The target is an ester cyclase from Myxococcota.

Target sequence: MASMTKTDVIRRYYDELFNAGRTELVHELLAEDYVNHSTGSPDQPRDREGVAQVVRALRVAFPDLRYTIDDLVASDDAVVARTTMTGTHRGDFFGIAATGRAIRVSQITIERFRGERIVAHWRLTDELALMRQLGVIA

Starting nanobody, numbered sequentially like the target: QVQLVESGGGLVQPGRSLRLSCAASGYSVRDFAHAWYRQAPGKQRELVASILVDDGTTYADSVKGRFTISRDNGKNTVYLQMNSLKPEDTAVYYCNVVKTGYWGQGTQVTVSS

In silico complex, binder last:
Amino acid sequence: MASMTKTDVIRRYYDELFNAGRTELVHELLAEDYVNHSTGSPDQPRDREGVAQVVRALRVAFPDLRYTIDDLVASDDAVVARTTMTGTHRGDFFGIAATGRAIRVSQITIERFRGERIVAHWRLTDELALMRQLGVIA
Amino acid sequence: QVQLVESGGGLVQPGRSLRLSCAASGYSVRDFAHAWYRQAPGKQRELVASILVDDGTTYADSVKGRFTISRDNGKNTVYLQMNSLKPEDTAVYYCNVVKTGYWGQGTQVTVSS
Repeated sequence: MASMTKTDVIRRYYDELFNAGRTELVHELLAEDYVNHSTGSPDQPRDREGVAQVVRALRVAFPDLRYTIDDLVASDDAVVARTTMTGTHRGDFFGIAATGRAIRVSQITIERFRGERIVAHWRLTDELALMRQLGVIA
Repeated sequence: QVQLVESGGGLVQPGRSLRLSCAASGYSVRDFAHAWYRQAPGKQRELVASILVDDGTTYADSVKGRFTISRDNGKNTVYLQMNSLKPEDTAVYYCNVVKTGYWGQGTQVTVSS
């Protein structure tokens, strides 16, 4: 059974790191040997500095970016989060010029812990819904 | 096979109009967003206009009010109507299926007195 400390780390991961853009927190919340197994491209760094880069890019694209935690399922060394990502597309999003469209998409993540720090990350985002909501595909 | 063929470019005097066409084959233009880009000599390629699947449009500030992107789903073609042309509009214009590697070969537009 995961402690309330692991669940607290995940709440800070979304509320402070992503929603508030506090990218310095990658050093506090993520292990030094952290690996992102779900990078969006082979050129994206897989380490915790890569997470900081993604947060900055996402907030350019969606200045009002918000992840809402809909469910947390915890074990001894992992937390699964089901979240809803919302925002308004106001800047470049990986080569897609601002569309002005609002998004609301589902996401599931698995965060593996070593102690109180995240050491590994897997993620699935409903990217088809995202592209449809932006008006890029039908 | 996906193909985009631009046409309608040419040499025109300032203040005149041109209509560029992007004829698509191998897919339906109704199902994807499209964009026009341009590249002047020595400059980076820049977005000019885009059209979303529901016909929502976006324009660069430099062309807003003068250029209109549109499409005809029956003819499977995307258009760029360019009015009140200026010398700074001189560039090669490219049609693109948004978020894809599908580009046309480009059509030259030259605006000079």

All structures and binding effects here are computed estimates that would need confirming by experiment.

For the variant with A to G at position 33 and V to I at position 98, predicted binding is far worse than for the starting nanobody, which remains the template, the best design so far. In CDR1, A33 makes a backbone hydrogen bond to target V136 and rests against it, while V98 in CDR3 only grazes that residue. Glycine removes a methyl group and may loosen the bonded backbone, but the variant cannot be placed reliably enough to tell.

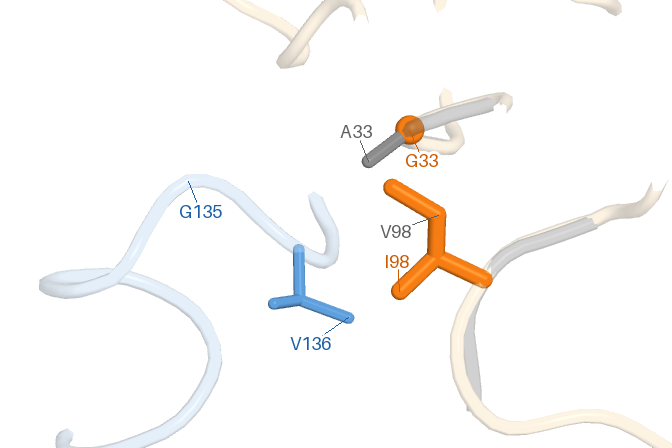
V to I at 98 and A to G at 33, overlaid on the earlier pose near target G135 and V136, with old side chains gray, new ones orange and target residues blue. The close-ups each come from a single predicted structure, whose polar contacts are dashed; the discussion ignores those that don't recur across predictions.

When L to D at position 52 and K to W at position 99 are modeled, the complex is greatly destabilized. L52 in CDR2 lies against target T99 and G135, where a carboxylate would probably be costly to bury. The binder's K99 touches target I96 and hydrogen bonds to the backbone of target F94. The new pose is uncertain, and either mutation could be responsible.

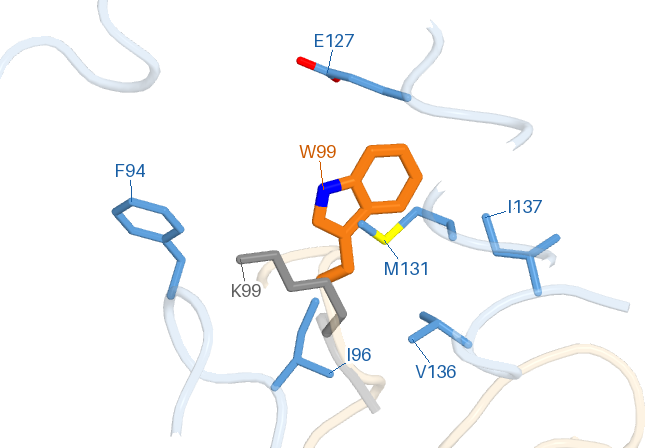
K to W at 99, with target F94, I96, E127, M131, V136 and I137.

Once A to G at position 33, V to A at position 98 and K to G at position 99 are made, the binder is expected to grip far more loosely than the template. All three shrink side chains near target I96 and V136. No dependable pose emerges, but lost nonpolar surface and floppier loops are plausible causes.

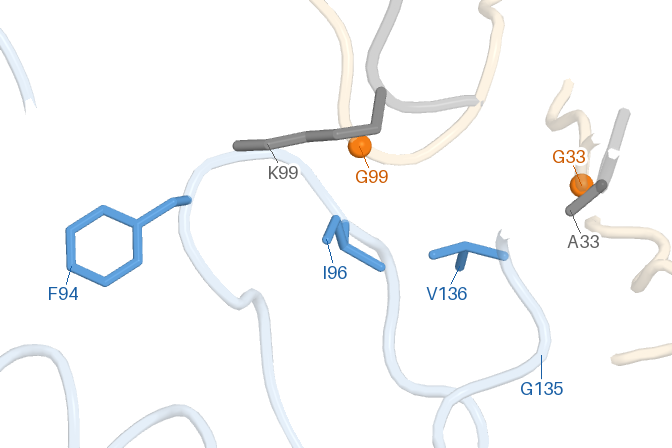
K to G at 99 and A to G at 33, with target F94, I96, G135 and V136.

The next variant carries D to V at position 31, A to V at position 33 and L to W at position 52. Predicted binding is severely impaired. In the template, D31 and A33 pair their backbones with target A138 and V136. Larger side chains at 33 and 52 might push these backbones apart, though the model offers no trustworthy arrangement to check.

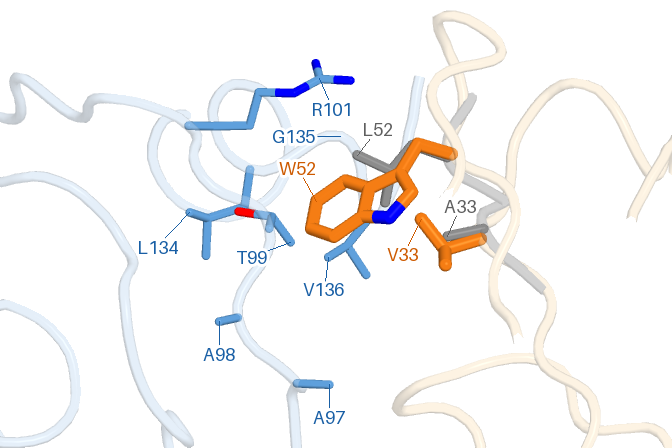
L to W at 52 and A to V at 33, overlaid on the earlier pose beside target T99, R101, G135 and V136.

With D to G at position 31, D to H at position 54 and G to P at position 56, the interface is computed to be much weaker, and its geometry is unresolved. D54 forms a salt bridge with target R101, which a mostly neutral histidine cannot reproduce. Proline also restricts the backbone where G56 brushes that arginine, and glycine could loosen position 31.

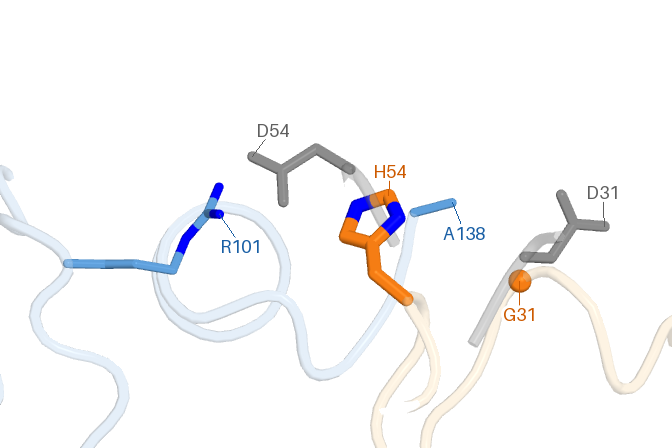
D to G at 31 and D to H at 54, with target R101 and A138.

Modeling A to G at position 33 with G to A at position 56 strongly destabilizes the complex and leaves its pose in doubt. G56 has little contact with target R101 to lose, although its flexibility may matter. The recurring loss of the A33 methyl against target V136 is suspicious, but it has not been tested alone.

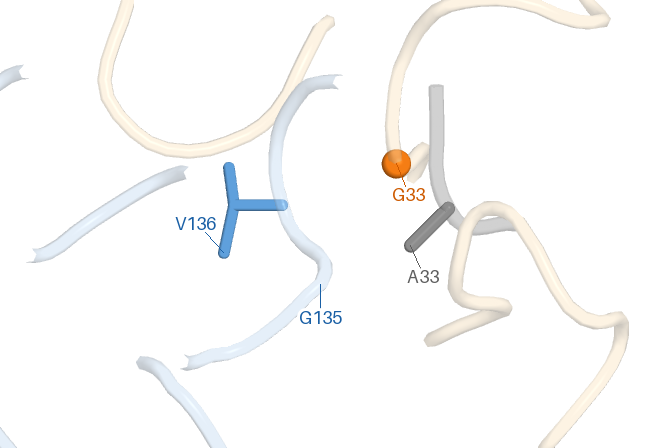
A to G at 33, with target G135 and V136.

After D to I at position 31 and A to Q at position 33, the predicted grip is far looser than the template's. The bond from D31 to target A138 uses backbone atoms, so isoleucine could in principle keep it. Glutamine puts a long polar group where alanine meets target V136, which seems a poor match, though no convincing pose confirms it.

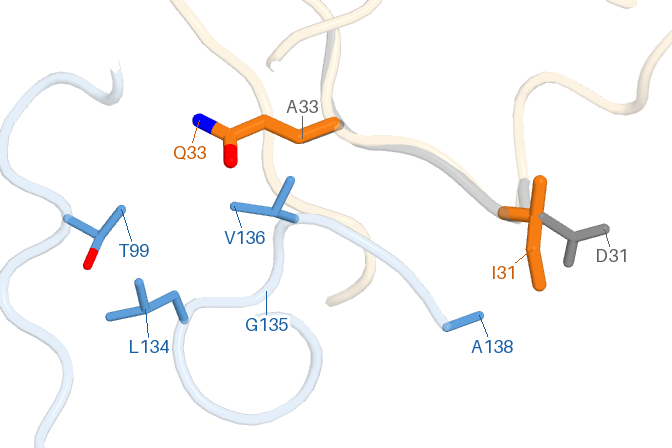
D to I at 31 and A to Q at 33, overlaid on the earlier pose near target G135, V136 and A138.

Here the binder is changed by V to I at position 53 and V to L at position 98. A large loss of predicted binding follows, with no settled pose. V53 hydrogen bonds through its backbone to target G135 and nestles against G135 and I137. Each mutation adds just one carbon, so the contacts hardly explain the result, unless the fit at 53 is very snug.

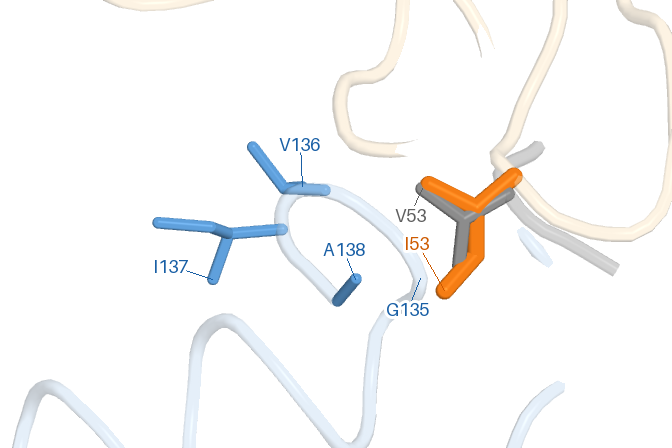
V to I at 53, with target G135, V136, I137 and A138.

For the variant with L to T at position 52 and V to L at position 53, modeled binding is much worse. These neighbors both cover target G135, whose lack of a side chain allows a close approach. Threonine shortens one and leucine lengthens the other, perhaps spoiling that fit, but the new contacts cannot be determined.

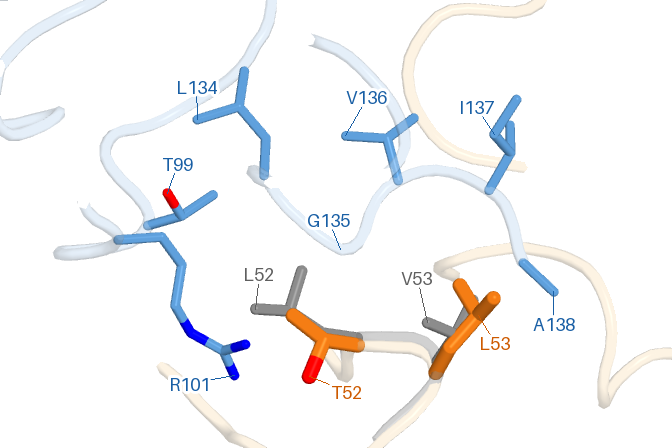
V to L at 53 and L to T at 52, overlaid on the earlier pose around target T99, R101, G135 and I137.

When A to G at position 33, L to Y at position 52 and V to K at position 53 are modeled, the complex is heavily destabilized and has no reliable geometry. This alters three aliphatic contacts with target G135 to I137 together, and brings a charge beside I137. Any of these could hurt, and the starting nanobody is still the template.

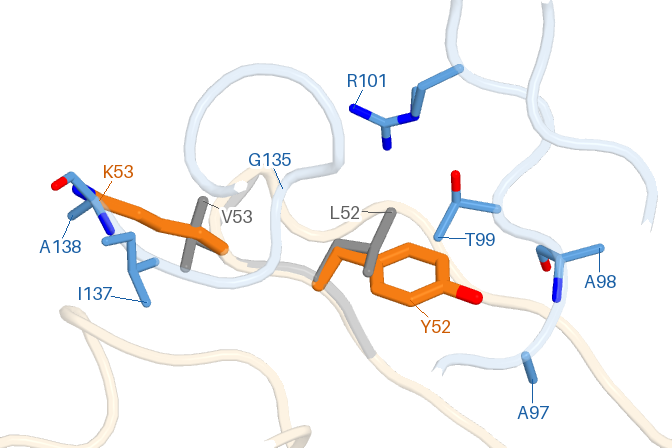
L to Y at 52 and V to K at 53, overlaid on the earlier pose near target T99, R101, G135 and I137.

Once F to Y at position 32 and K to A at position 99 are made, the binder is predicted to grip more tightly, and this variant becomes the template. Y32 leans on target I137 as phenylalanine did. A99 keeps the contact with target I96 but gives up the hydrogen bond to target F94, so that bond appears dispensable. A small nonpolar residue may suit this spot, although the tyrosine could equally account for the gain. In the new template, L52 also reaches target R101, V53 reaches target A138, and V98 sits against target I96 and V136.

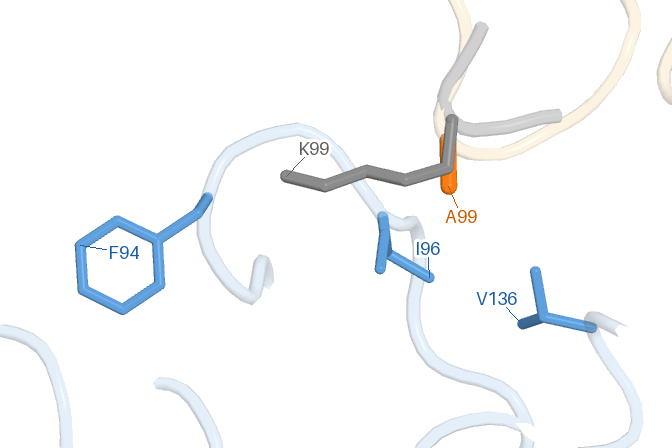
K to A at 99, with target F94, I96 and V136.

That template is changed by D to T at position 31, V to I at position 53 and D to W at position 54. Computed binding falls steeply, and the variant is not carried forward. Tryptophan cannot keep the salt bridge to target R101, and isoleucine may crowd the backbone bond to target G135. With the pose undefined, neither can be singled out, nor the threonine cleared.

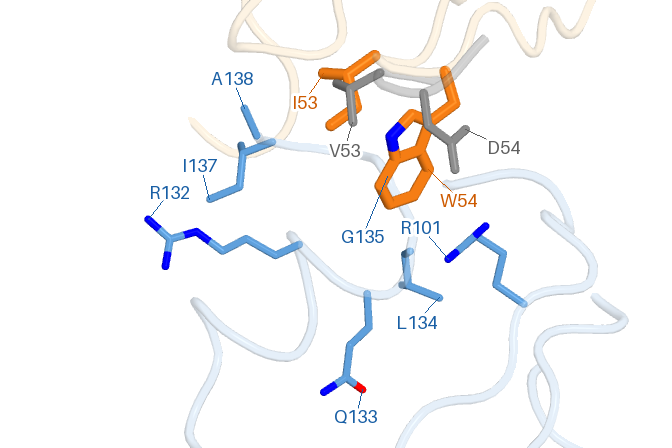
V to I at 53 and D to W at 54, with target R101, G135, I137 and A138.

With A to H at position 33 and L to I at position 52, the predicted interface is far weaker and cannot be located with confidence. An imidazole needs much more room than the methyl facing target V136. Isoleucine branches closer to the backbone than leucine, and may fit less well against target T99, R101 and G135.

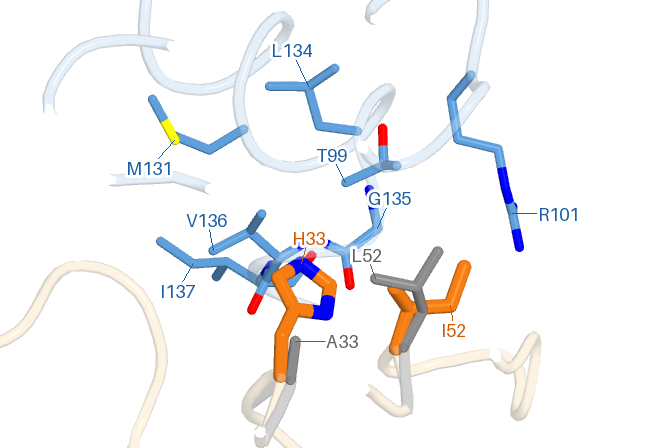
L to I at 52 and A to H at 33, overlaid on the earlier pose beside target T99, R101, G135 and V136.

When S to T at position 28 and V to M at position 98 are modeled, the complex is stabilized, and both mutations join the template. Neither residue at 28 has a persistent target contact. M98 stays against target V136 but no longer against I96, while the binder's A99 now meets V136 too. Flexible methionine may let CDR3 settle better, though an indirect effect of T28 remains possible.

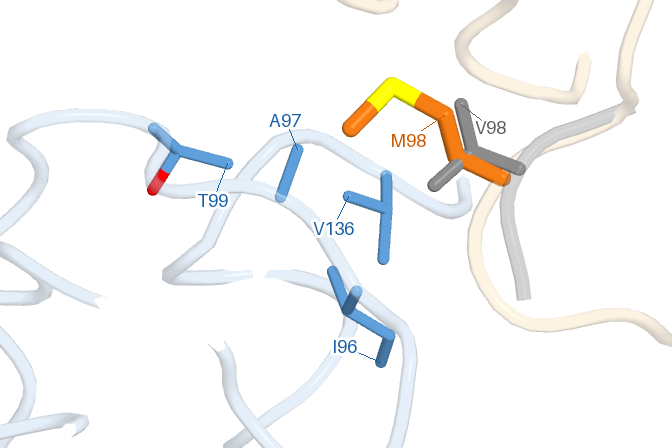
V to M at 98, with target I96, A97, T99 and V136.

Once R to V at position 30 and L to Q at position 52 are made, the expected grip is much looser, so the template stands. R30 only skims target A138, whereas L52 contacts target T99, R101 and G135. That makes the polar amide at 52 the likelier problem, although the variant's placement is too uncertain to show it.

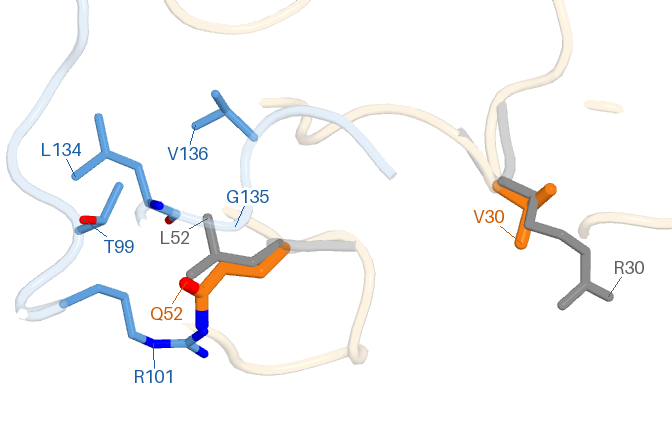
L to Q at 52 and R to V at 30, overlaid on the earlier pose near target T99, R101 and G135.

Another variant takes L to F at position 52 and V to I at position 53. Predicted binding is greatly impaired, and no clear pose is found. Both residues stay hydrophobic but grow where CDR2 presses against target G135, suggesting that shape matters here as well as chemistry.

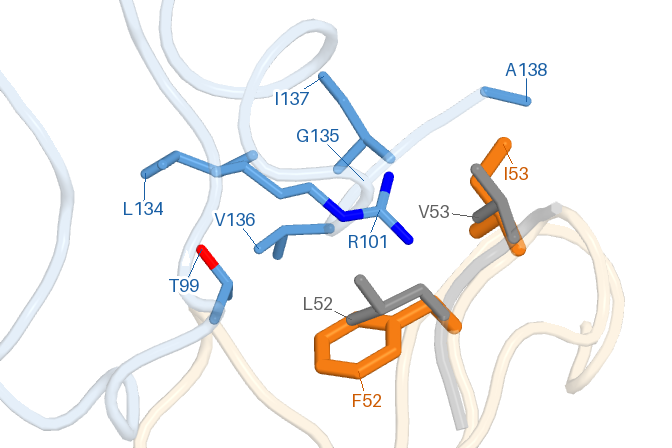
L to F at 52 and V to I at 53, with target T99, R101, G135 and I137.

For the variant with Y to L at position 32, M to W at position 98 and T to R at position 100, the interface is predicted to bind better, and all three mutations are kept. L32 preserves the contact with target I137, so no ring seems necessary there. W98 spreads across target I96, A97 and V136, where methionine met only V136, while the binder's A99 leaves I96 and V136 and lies against I137. Position 100 has no lasting contact before or after. The broad indole is the most plausible source of the gain, though it is not isolated.

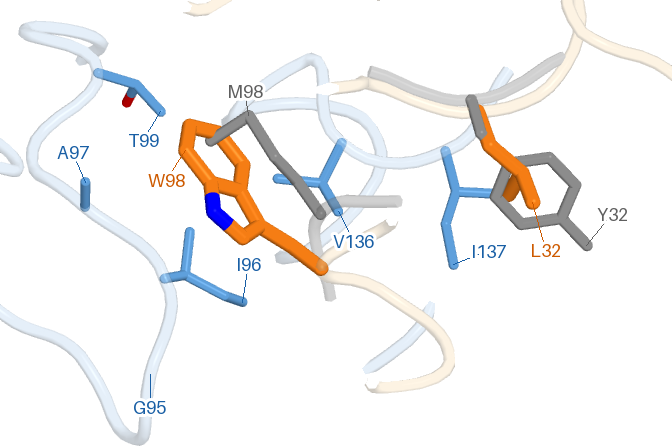
M to W at 98 and Y to L at 32, with target I96, A97, V136 and I137.

This is the best design overall, with a confidently modeled interface and far better predicted binding than the start. It differs from the start at T28, L32, W98, A99 and R100.

Final sequence: QVQLVESGGGLVQPGRSLRLSCAASGYTVRDLAHAWYRQAPGKQRELVASILVDDGTTYADSVKGRFTISRDNGKNTVYLQMNSLKPEDTAVYYCNVWARGYWGQGTQVTVSS

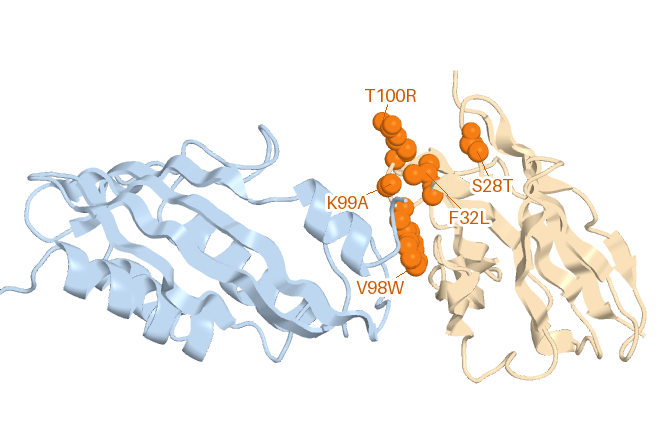
The final complex, with the target pale blue, the binder pale orange and the side chains that differ from the start as orange spheres.

The predictions favor a binder that holds the target's C-terminal residues by their backbone, pairing V53 with target G135, A33 with V136 and D31 with A138. Around those bonds they favor closely fitted aliphatic side chains, namely alanine at 33, leucine at 52 and valine at 53, with aspartate at 54 facing target R101. Position 32 needs only cover target I137, as F, Y and L all do. The room for bulk appears to be at 98, where tryptophan spans target I96, A97 and V136, beside a small alanine at 99 and with framework L47 also touching A97.

They disfavor resizing the side chains at 33, 52 and 53, adding polarity there, or giving up the salt bridge. Every variant that altered 31, 33, 52, 53 or 54 fared far worse in the models, but each carried several mutations, so the evidence supports preserving this group more firmly than any one member.